# Side-chain replacements in a nanobody against a DUF4437 protein

The target, a DUF4437 domain-containing protein from an Acidimicrobiia bacterium: MSRPVVMGINLDEVEWEPAETLWDDTGEAVPTGLLVKVLSVDDETGASTVLVKAPPGWTTDAPEVHSVLQEGFILEGTYHNGDEELRAPAYFCLPPGTVHGPARSEGHVVLSMLSGPLDITHVTHDG

The starting nanobody: EVQLVESGGGLVQAGGSLRLSCVASGIPVSTHTLAWYRQPPGNERDWVATIYRDSTYYADSVKGRFTVSRDNAKNTLYLQMNSLEPEDTATYYCWDQKTNIWGQGTLVTVSS

Computed backbone of the complex, before any changes:
């Protein structure tokens, strides 16, 4: 079984860590200022469930695309995915190949679920 | 009424090439984010390529072999598939992100 059992986690008992410790494989692609709580990781597939906290004013420069499915549940605050305003409680689902963002935060906490390793590809000219 | 109609599938030998077409109606291909997906027999639908404005994106399994493009005058999305392998055997679908509309699919069979 590649995904460890988690019988339960009280989130206030888990420490926030810099997102760079989780997503360092894509170093330059990870915006500064994000904090994470890693809740569950599938060692075989790279699938994960992570709590992400962004400060007010946090943004990304460009839209993104992933090769994995990403679901999210906004637990606190307000998050903008391009023109879509998501006020807690809110949900989104972005199958592989979906272009999303740019992201902008008014301060938010999101439960992020990825079906595999996060591979951030920023949408740029000539990609 | 939005429609996407794929064509160009068929039987091809390994190492060969095919070009798939997706003719759109009810949306302008020029301004929409469009993608190709494929569903191998007995498997889930997998992402292949996305075109967004002037940028193209590819799944690792097809990078360097497949090219997505569009012809705005014909309102058509293309997938040029080169160096085909038996693992590329699948039904290929066109998808429009804004409307979440899929085409009916076109079957590509790559024989060894």
């Amino acid at each position: 079984m590649s995904r460890p059992v988690v019988m339960g986690i009280n989130l206030d008992e888990v420490e926030w860590e810099p997102a760079e410790t989780l997503w360092d494989d894509t170093g330059e692609a990870v915006p500064t200022g994000l904090l994470v709580k890693v809740l569950s990781v599938d060692d075989e597939t790279g699938a994960s469930t992570v709590l992400v906290k962004a400060p007010p004013g946090w943004t990304t420069d460009a839209p993104e695309v992933h090769s994995v499915l990403q679901e999210g549940f906004i637990l606190e605050g307000t998050y903008h995915n391009g023109d879509e305003e998501l006020r807690a409680p809110a949900y989104f689902c972005l199958p592989p190949g979906t272009v999303h963002g740019p992201a902008r935060s008014e301060g938010h906490v999101v439960l992020s679920m990825l079906s595999g390793p996060l591979d951030i590809t920023h949408v740029t000219h000539d990609g | 009424e939005v429609q996407l109609v794929e064509s160009g599938g068929g039987l091809v030998q390994a190492g060969g090439s095919l070009r798939l077409s997706c003719v759109a109606s009810g949306i302008p291909v020029s301004t929409h984010t469009l993608a190709w997906y494929r569903q191998p027999p007995g498997n889930e639908r997998d992402w292949v390529a996305t075109i967004y404005r002037d940028s193209t994106y590819y799944a690792d399994s097809v990078k360097g072999r497949f090219t997505v493009s569009r012809d705005n005058a014909k309102n058509t999305l293309y997938l040029q598939m080169n160096s085909l392998e038996p693992e590329d055997t699948a039904t290929y679908y066109c998808w429009d992100q804004k409307t979440n509309i899929w085409g009916q699919g076109t079957l590509v069979t790559v024989s060894s």

The site lay in target loops, covering Pro63, Val65 and Ser67, the Pro96–Val99 stretch, and the tail from Thr121 onward. The nanobody met it with all three CDRs and with framework residues Tyr37 and Trp47. Numbering runs sequentially along each chain rather than following an antibody scheme.

All structures and outcomes here were computed, and none was verified at the bench. Each mutant was built on and compared with the reference, meaning the best design up to that point.

## T33I, D54K and Y57V

Binder Thr33 in CDR1 rested on target Val99. In CDR2, Asp54 grazed target Asp126, and Tyr57 lay across target Val65, Thr121 and Val123. Together, T33I, D54K and Y57V enhanced predicted binding, and this mutant became the reference.

Ile33 kept Val99, Lys54 brushed Gly127, and Val57 kept Val65 and Thr121. Binder Ser55 now reached Val123, while binder Tyr52 left Val99. A greasier partner for Val99 and removal of a negative charge near the acidic tail were both plausible benefits, but no replacement could be credited individually.

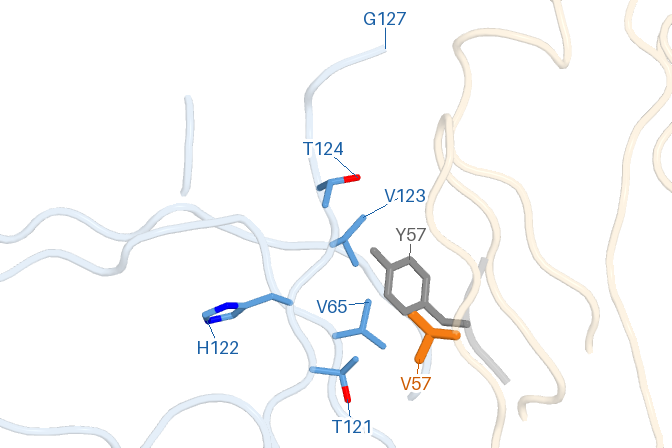
Y57V beside target Val65, Thr121 and Val123, with the old side chain gray, the new one orange and target residues blue. Each close-up shows one of several predicted models, with close polar atoms joined by dashes; the text goes by what most predictions agree on, which may be fewer bonds.

## T50S, R53Y and S55V

In CDR2, Thr50 hydrogen-bonded to the backbone of target Gly97, and Arg53 skimmed target His125 and Asp126. Ser55 touched target Val123 and bonded to the Thr124 backbone. With T50S, R53Y and S55V, predicted engagement was badly impaired.

No reliable binding arrangement emerged. Valine could not have supplied the serine's side-chain hydrogen bond, though the other replacements may also have mattered.

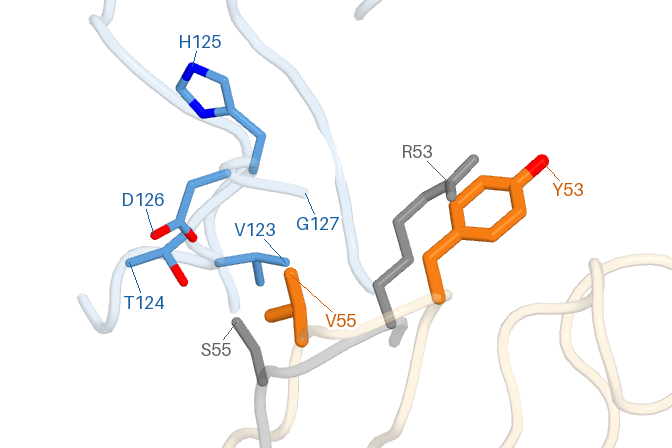
S55V and R53Y beside target Val123 through Gly127.

## I33R

Binder Ile33 sat against target Val99. The I33R mutant gave a large loss in predicted affinity.

It could not be placed on the target with confidence. A long, charged side chain was probably a poor match for this close, nonpolar contact.

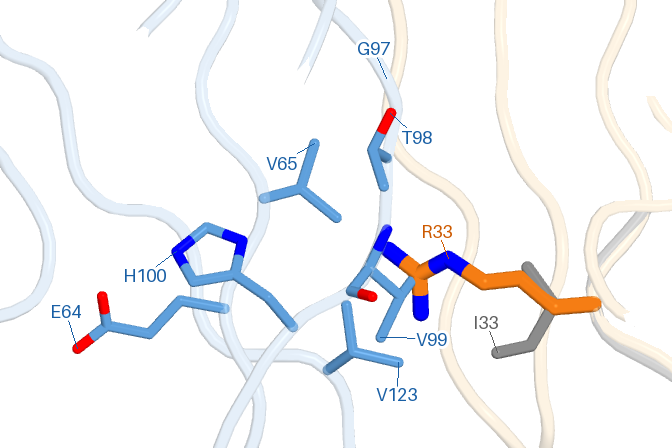
I33R laid onto the reference pose, near target Val65 and Val99.

## V57Y

V57Y restored the starting tyrosine where binder Val57 touched target Val65 and Thr121. Basically, it pushed predicted binding far downward.

The docking became uncertain, even though tyrosine had fitted in the starting design. Its effect therefore seemed to depend on the residues at binder positions 33 and 54.

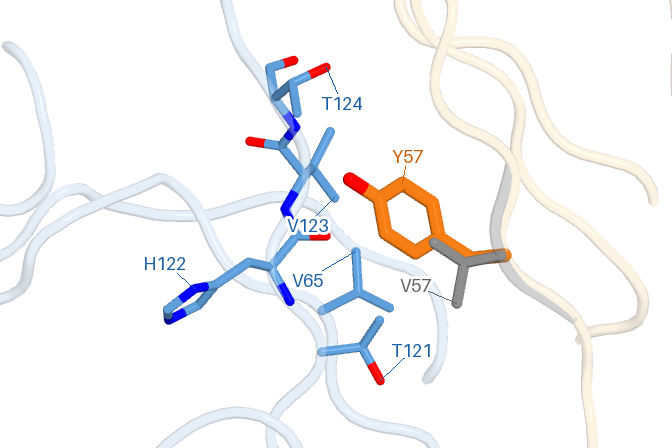
V57Y laid onto the reference pose, near target Val65, Thr121 and Val123.

## I33V, T50Y and R53T

Binder Ile33 contacted target Val99, Thr50 bonded to target Gly97, and Arg53 lightly met the tail. Introducing I33V, T50Y and R53T sharply lowered predicted affinity.

No dependable complex was found. A tyrosine ring could hardly have reproduced threonine's short reach to the backbone, but this mutant did not isolate that change.

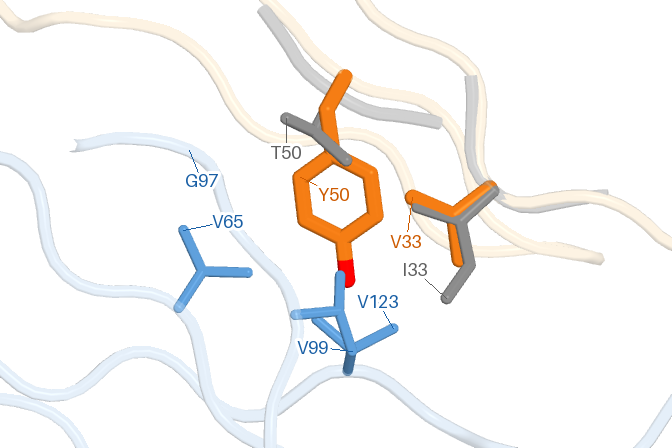
T50Y and I33V laid onto the reference pose, near target Gly97 and Val99.

## T50V

T50V swapped a hydroxyl for a methyl on the binder residue that bonded to target Gly97. Predicted binding was greatly diminished.

The binder had no convincing position on the target. Because valine and threonine are nearly the same shape, the lost hydrogen bond was the likeliest cause.

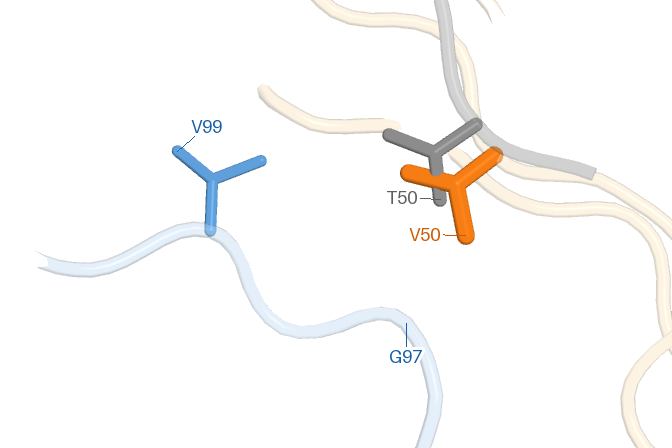
T50V beside target Gly97 and Val99.

## S55Q

Binder Ser55 touched target Val123 and bonded to the Thr124 backbone. With S55Q, predicted engagement was roughly preserved, and the reference kept its serine.

Gln55 held both contacts and added backbone hydrogen bonds to target His122 and His125. The cost of ordering a longer side chain may have offset them. Extra hydrogen bonds did not automatically improve a design.

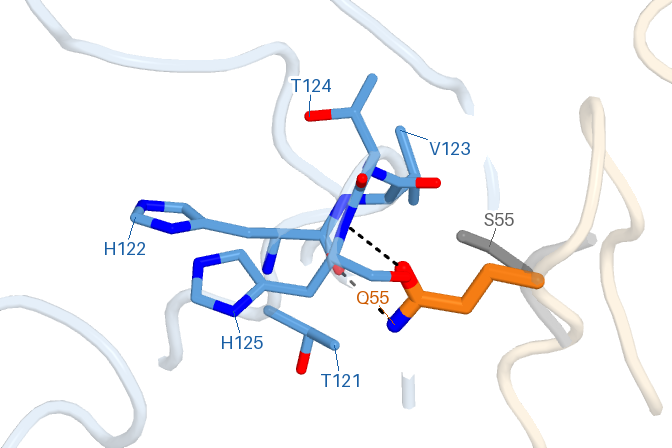
S55Q beside target His122 through His125.

## H32R, I33T and V57Y

Binder His32 had no lasting target contact, Ile33 touched target Val99, and Val57 touched target Val65 and Thr121. The mutant with H32R, I33T and V57Y showed a loss in predicted affinity.

Arg32 also stayed off the target, Thr33 kept Val99, and Tyr57 regained Val123. Binder Tyr52 picked up Pro63 and Val99, but Ser55 lost both Val123 and its bond to Thr124. The ring at 57 may have displaced the serine from the tail. The setback was milder than with V57Y alone, again suggesting that context mattered.

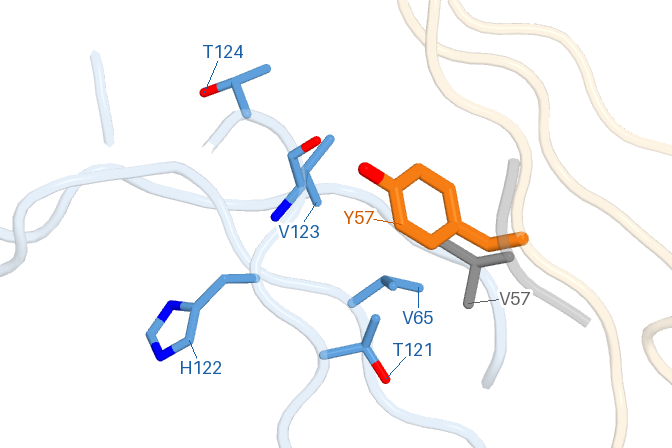
V57Y beside target Val65, Thr121 and Val123.

## V29I, S55V and Q97F

Binder Val29 made no persistent contact, and Ser55 bonded to target Thr124. In CDR3, Gln97 leaned on target Val99 and bonded to its backbone. V29I, S55V and Q97F together drove predicted binding steeply downward.

The complex could not be modelled reliably. Both polar side chains had become nonpolar, so lost backbone hydrogen bonds were a reasonable suspect.

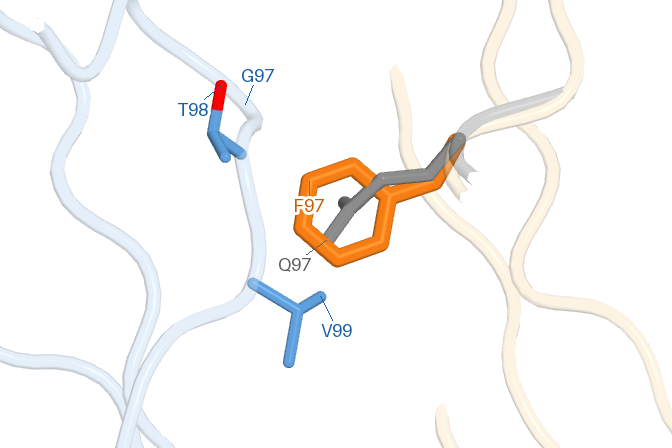
Q97F laid onto the reference pose, near target Gly97, Thr98 and Val99.

## I33Y, R53Y and K54T

Binder Ile33 rested on target Val99, while Arg53 and Lys54 only brushed the end of the tail. Introducing I33Y, R53Y and K54T greatly lowered predicted affinity.

No trustworthy placement resulted. Added bulk next to Val99 was one candidate cause, but this mutant could not apportion the loss.

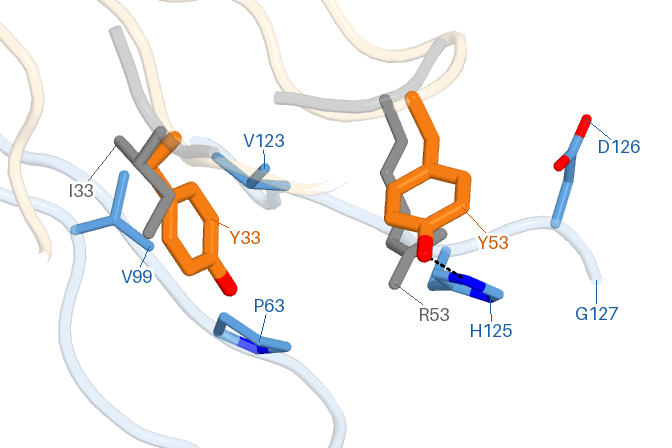
R53Y and I33Y beside target Val99, His125 and Asp126.

## T50N

T50N offered a different polar group in place of the binder threonine bonded to target Gly97. Predicted binding was severely diminished.

Again the binder's position was uncertain. Polarity alone was apparently insufficient, and threonine's particular reach and branching probably mattered too.

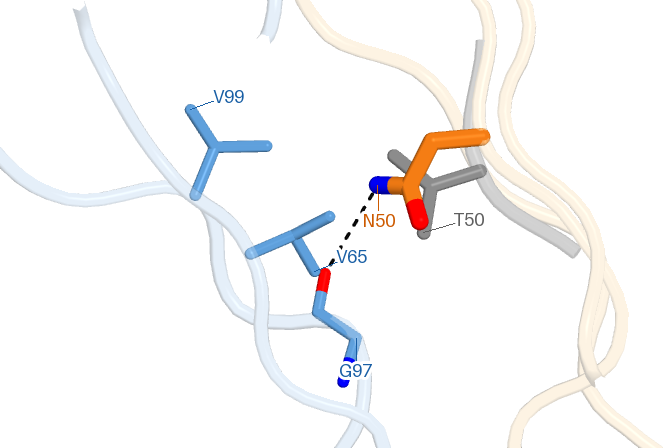
T50N beside target Val65, Gly97 and Val99.

## T50D, R53S and S55N

Binder Thr50 and Ser55 bonded to the target backbone at Gly97 and Thr124, and Arg53 grazed the tail. When the binder took on T50D, R53S and S55N, its predicted engagement was heavily impaired.

No credible complex formed in the model. Burying a charged aspartate at 50 could have been costly, although the accompanying replacements left that unproven.

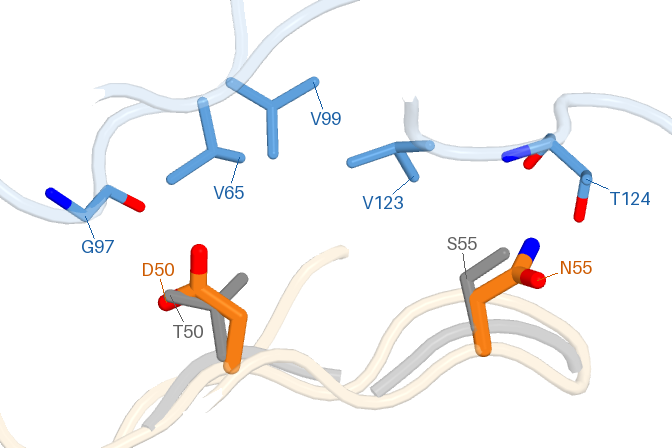
S55N and T50D laid onto the reference pose, near target Gly97, Val123 and Thr124.

## R53Y

Binder Arg53 made only glancing contact with target His125 and Asp126. R53Y alone gave a gain in predicted affinity and was carried into the new reference.

Tyr53 settled against His125, where an aromatic ring probably made a steadier partner than a flexible arginine. The earlier losses in mutants containing R53Y thus likely came from the accompanying replacements.

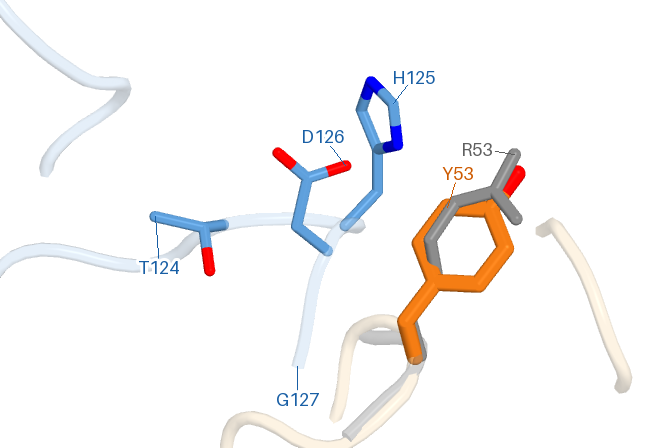
R53Y beside target His125 and Asp126.

## S55T

S55T added a methyl to the binder serine that touched target Val123 and bonded to Thr124. It pushed predicted binding a long way down.

Thr55 kept both contacts, but binder Trp47 lost target Val65. Since the longer glutamine had been tolerated, branching near the backbone may have shifted the fit. The contacts did not really explain so large a drop.

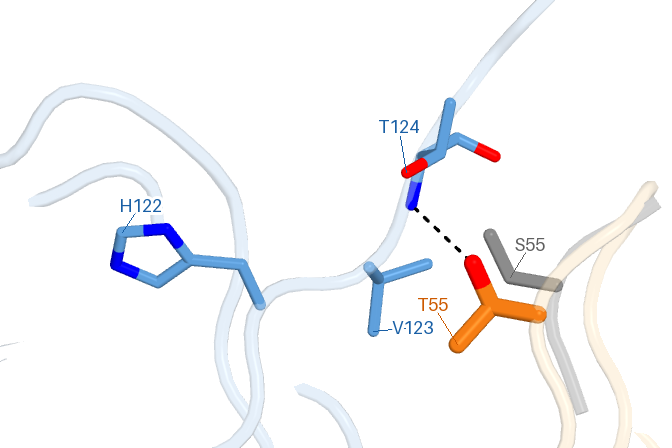
S55T beside target His122, Val123 and Thr124.

## W95L

Binder Trp95 in CDR3 scarcely reached target Thr98. Introducing W95L raised predicted affinity substantially, and this mutant became the reference.

Leu95 had no steady target contact, and the gains appeared in CDR2. Binder Tyr52 picked up target Val99 and Thr124, and Lys54 formed a backbone-to-backbone hydrogen bond with target His125. Removing the bulky indole may have let the binder seat more snugly.

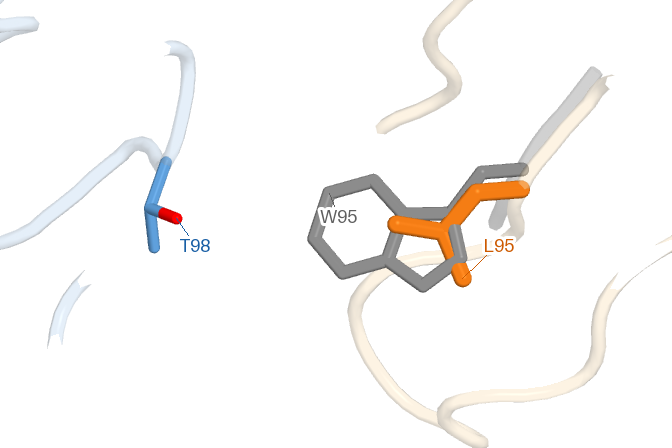
W95L beside target Thr98.

## Y52R

Binder Tyr52 now lay against target Val99, Val123, Thr124 and His125. Y52R strongly diminished predicted binding.

The mutant had no reliable docking position. Arginine probably could not stand in for a flat ring bridging the Val99 loop and the tail, and it brought charge between nonpolar valines.

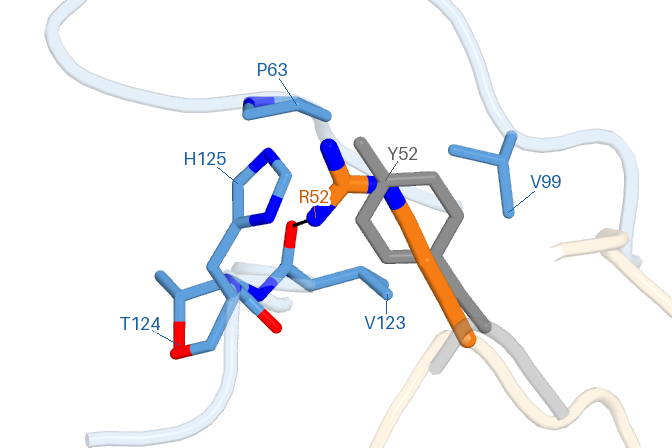
Y52R beside target Val99, Val123, Thr124 and His125.

## I33Y

Binder Ile33 still rested on target Val99. With I33Y alone, predicted engagement was markedly impaired.

Tyr33 still touched Val99, so the contacts gave no clear explanation. Together with I33R, the result suggested that large side chains fitted poorly here.

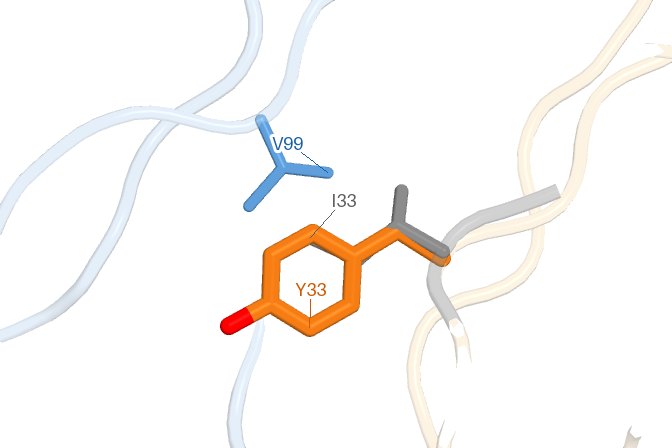
I33Y beside target Val99.

## Y52S, K54N and Q97S

Binder Tyr52 bridged target Val99 and the tail, while Lys54 bonded to His125 and touched Asp126. Binder Gln97 contacted target Thr98 and Val99, bonding to the latter's backbone. The mutant with Y52S, K54N and Q97S suffered a large loss in predicted affinity.

It could not be confidently positioned. Shortening all three side chains probably removed too much contact surface, though their separate shares were unknown.

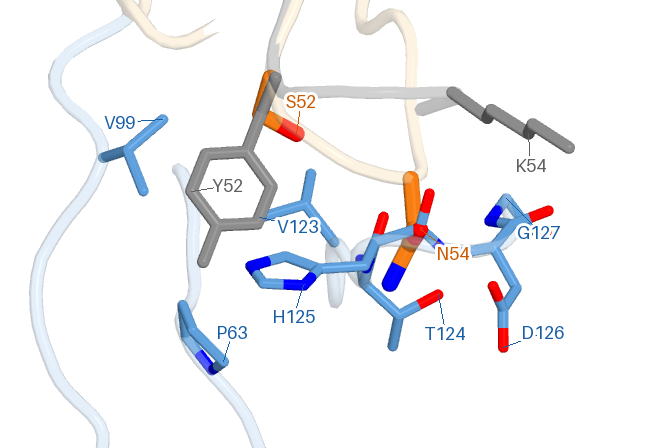
Y52S and K54N laid onto the reference pose, near target Val99 and Val123 through Asp126.

## Y52W, K54R and S55N

Binder Tyr52, Lys54 and Ser55 together held the target tail from Val123 to Asp126. Y52W, K54R and S55N sent predicted binding sharply downward.

Trp52 kept the tyrosine's partners and added Pro63. Arg54 made a salt bridge with Asp126, and Asn55 still bonded to Thr124. However, the backbone bond from position 54 to His125 disappeared. That pairing may have mattered more than the added contacts, but no single replacement could be blamed.

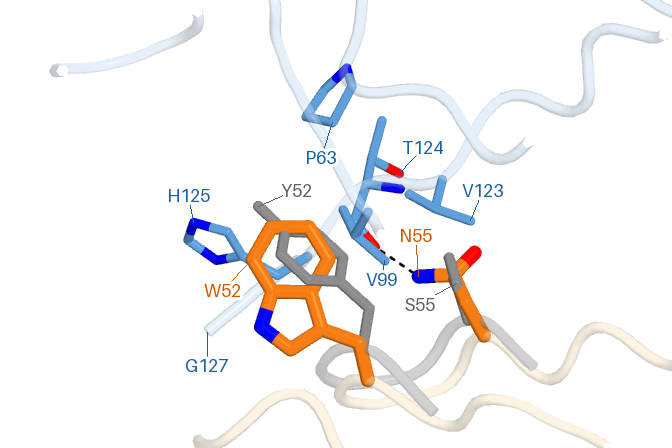
Y52W and S55N beside target Pro63, Val99, Val123 and Thr124.

## The final design and the target's preferences

The best design carried T33I, R53Y, D54K, Y57V and W95L. Its predicted binding was far better than the starting design's, and its interface was modelled with confidence.

Its sequence: EVQLVESGGGLVQAGGSLRLSCVASGIPVSTHILAWYRQPPGNERDWVATIYYKSTVYADSVKGRFTVSRDNAKNTLYLQMNSLEPEDTATYYCLDQKTNIWGQGTLVTVSS

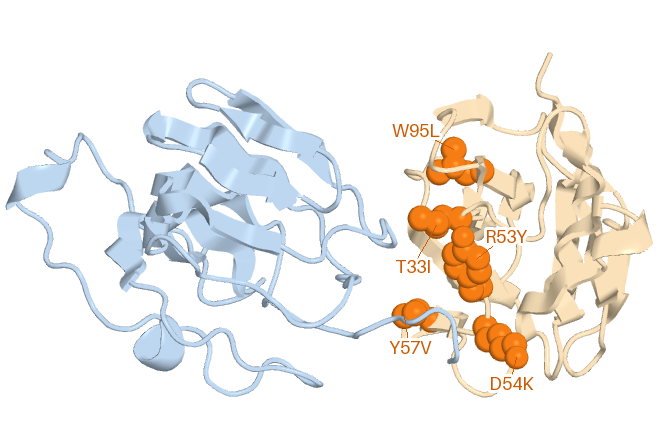
The final complex, with the target pale blue, the binder pale orange and side chains that differ from the start as orange spheres.

The predictions favored a binder that combined hydrogen bonds to the target backbone with closely fitted packing. Along target Pro96–Val99, those bonds came from binder Tyr37, Thr50 and Gln97, with Trp47 packing alongside. Threonine at 50 looked especially hard to replace, whereas Tyr37 and Trp47 were never varied and Gln97 was changed only in combinations.

Against the target's valines, the predictions favored compact aliphatic residues, Ile33 and Val57, with Tyr52 bridging to the tail. At the tail, they favored an aromatic Tyr53 against target His125, the backbone pairing of Lys54, and an unbranched polar serine or glutamine at 55. At 95, leucine was much preferred to tryptophan.

The changes to avoid, by these predictions, were large side chains at 33, substitutes for Thr50 or Tyr52, branching near the backbone at 55, and a return to tyrosine at 57.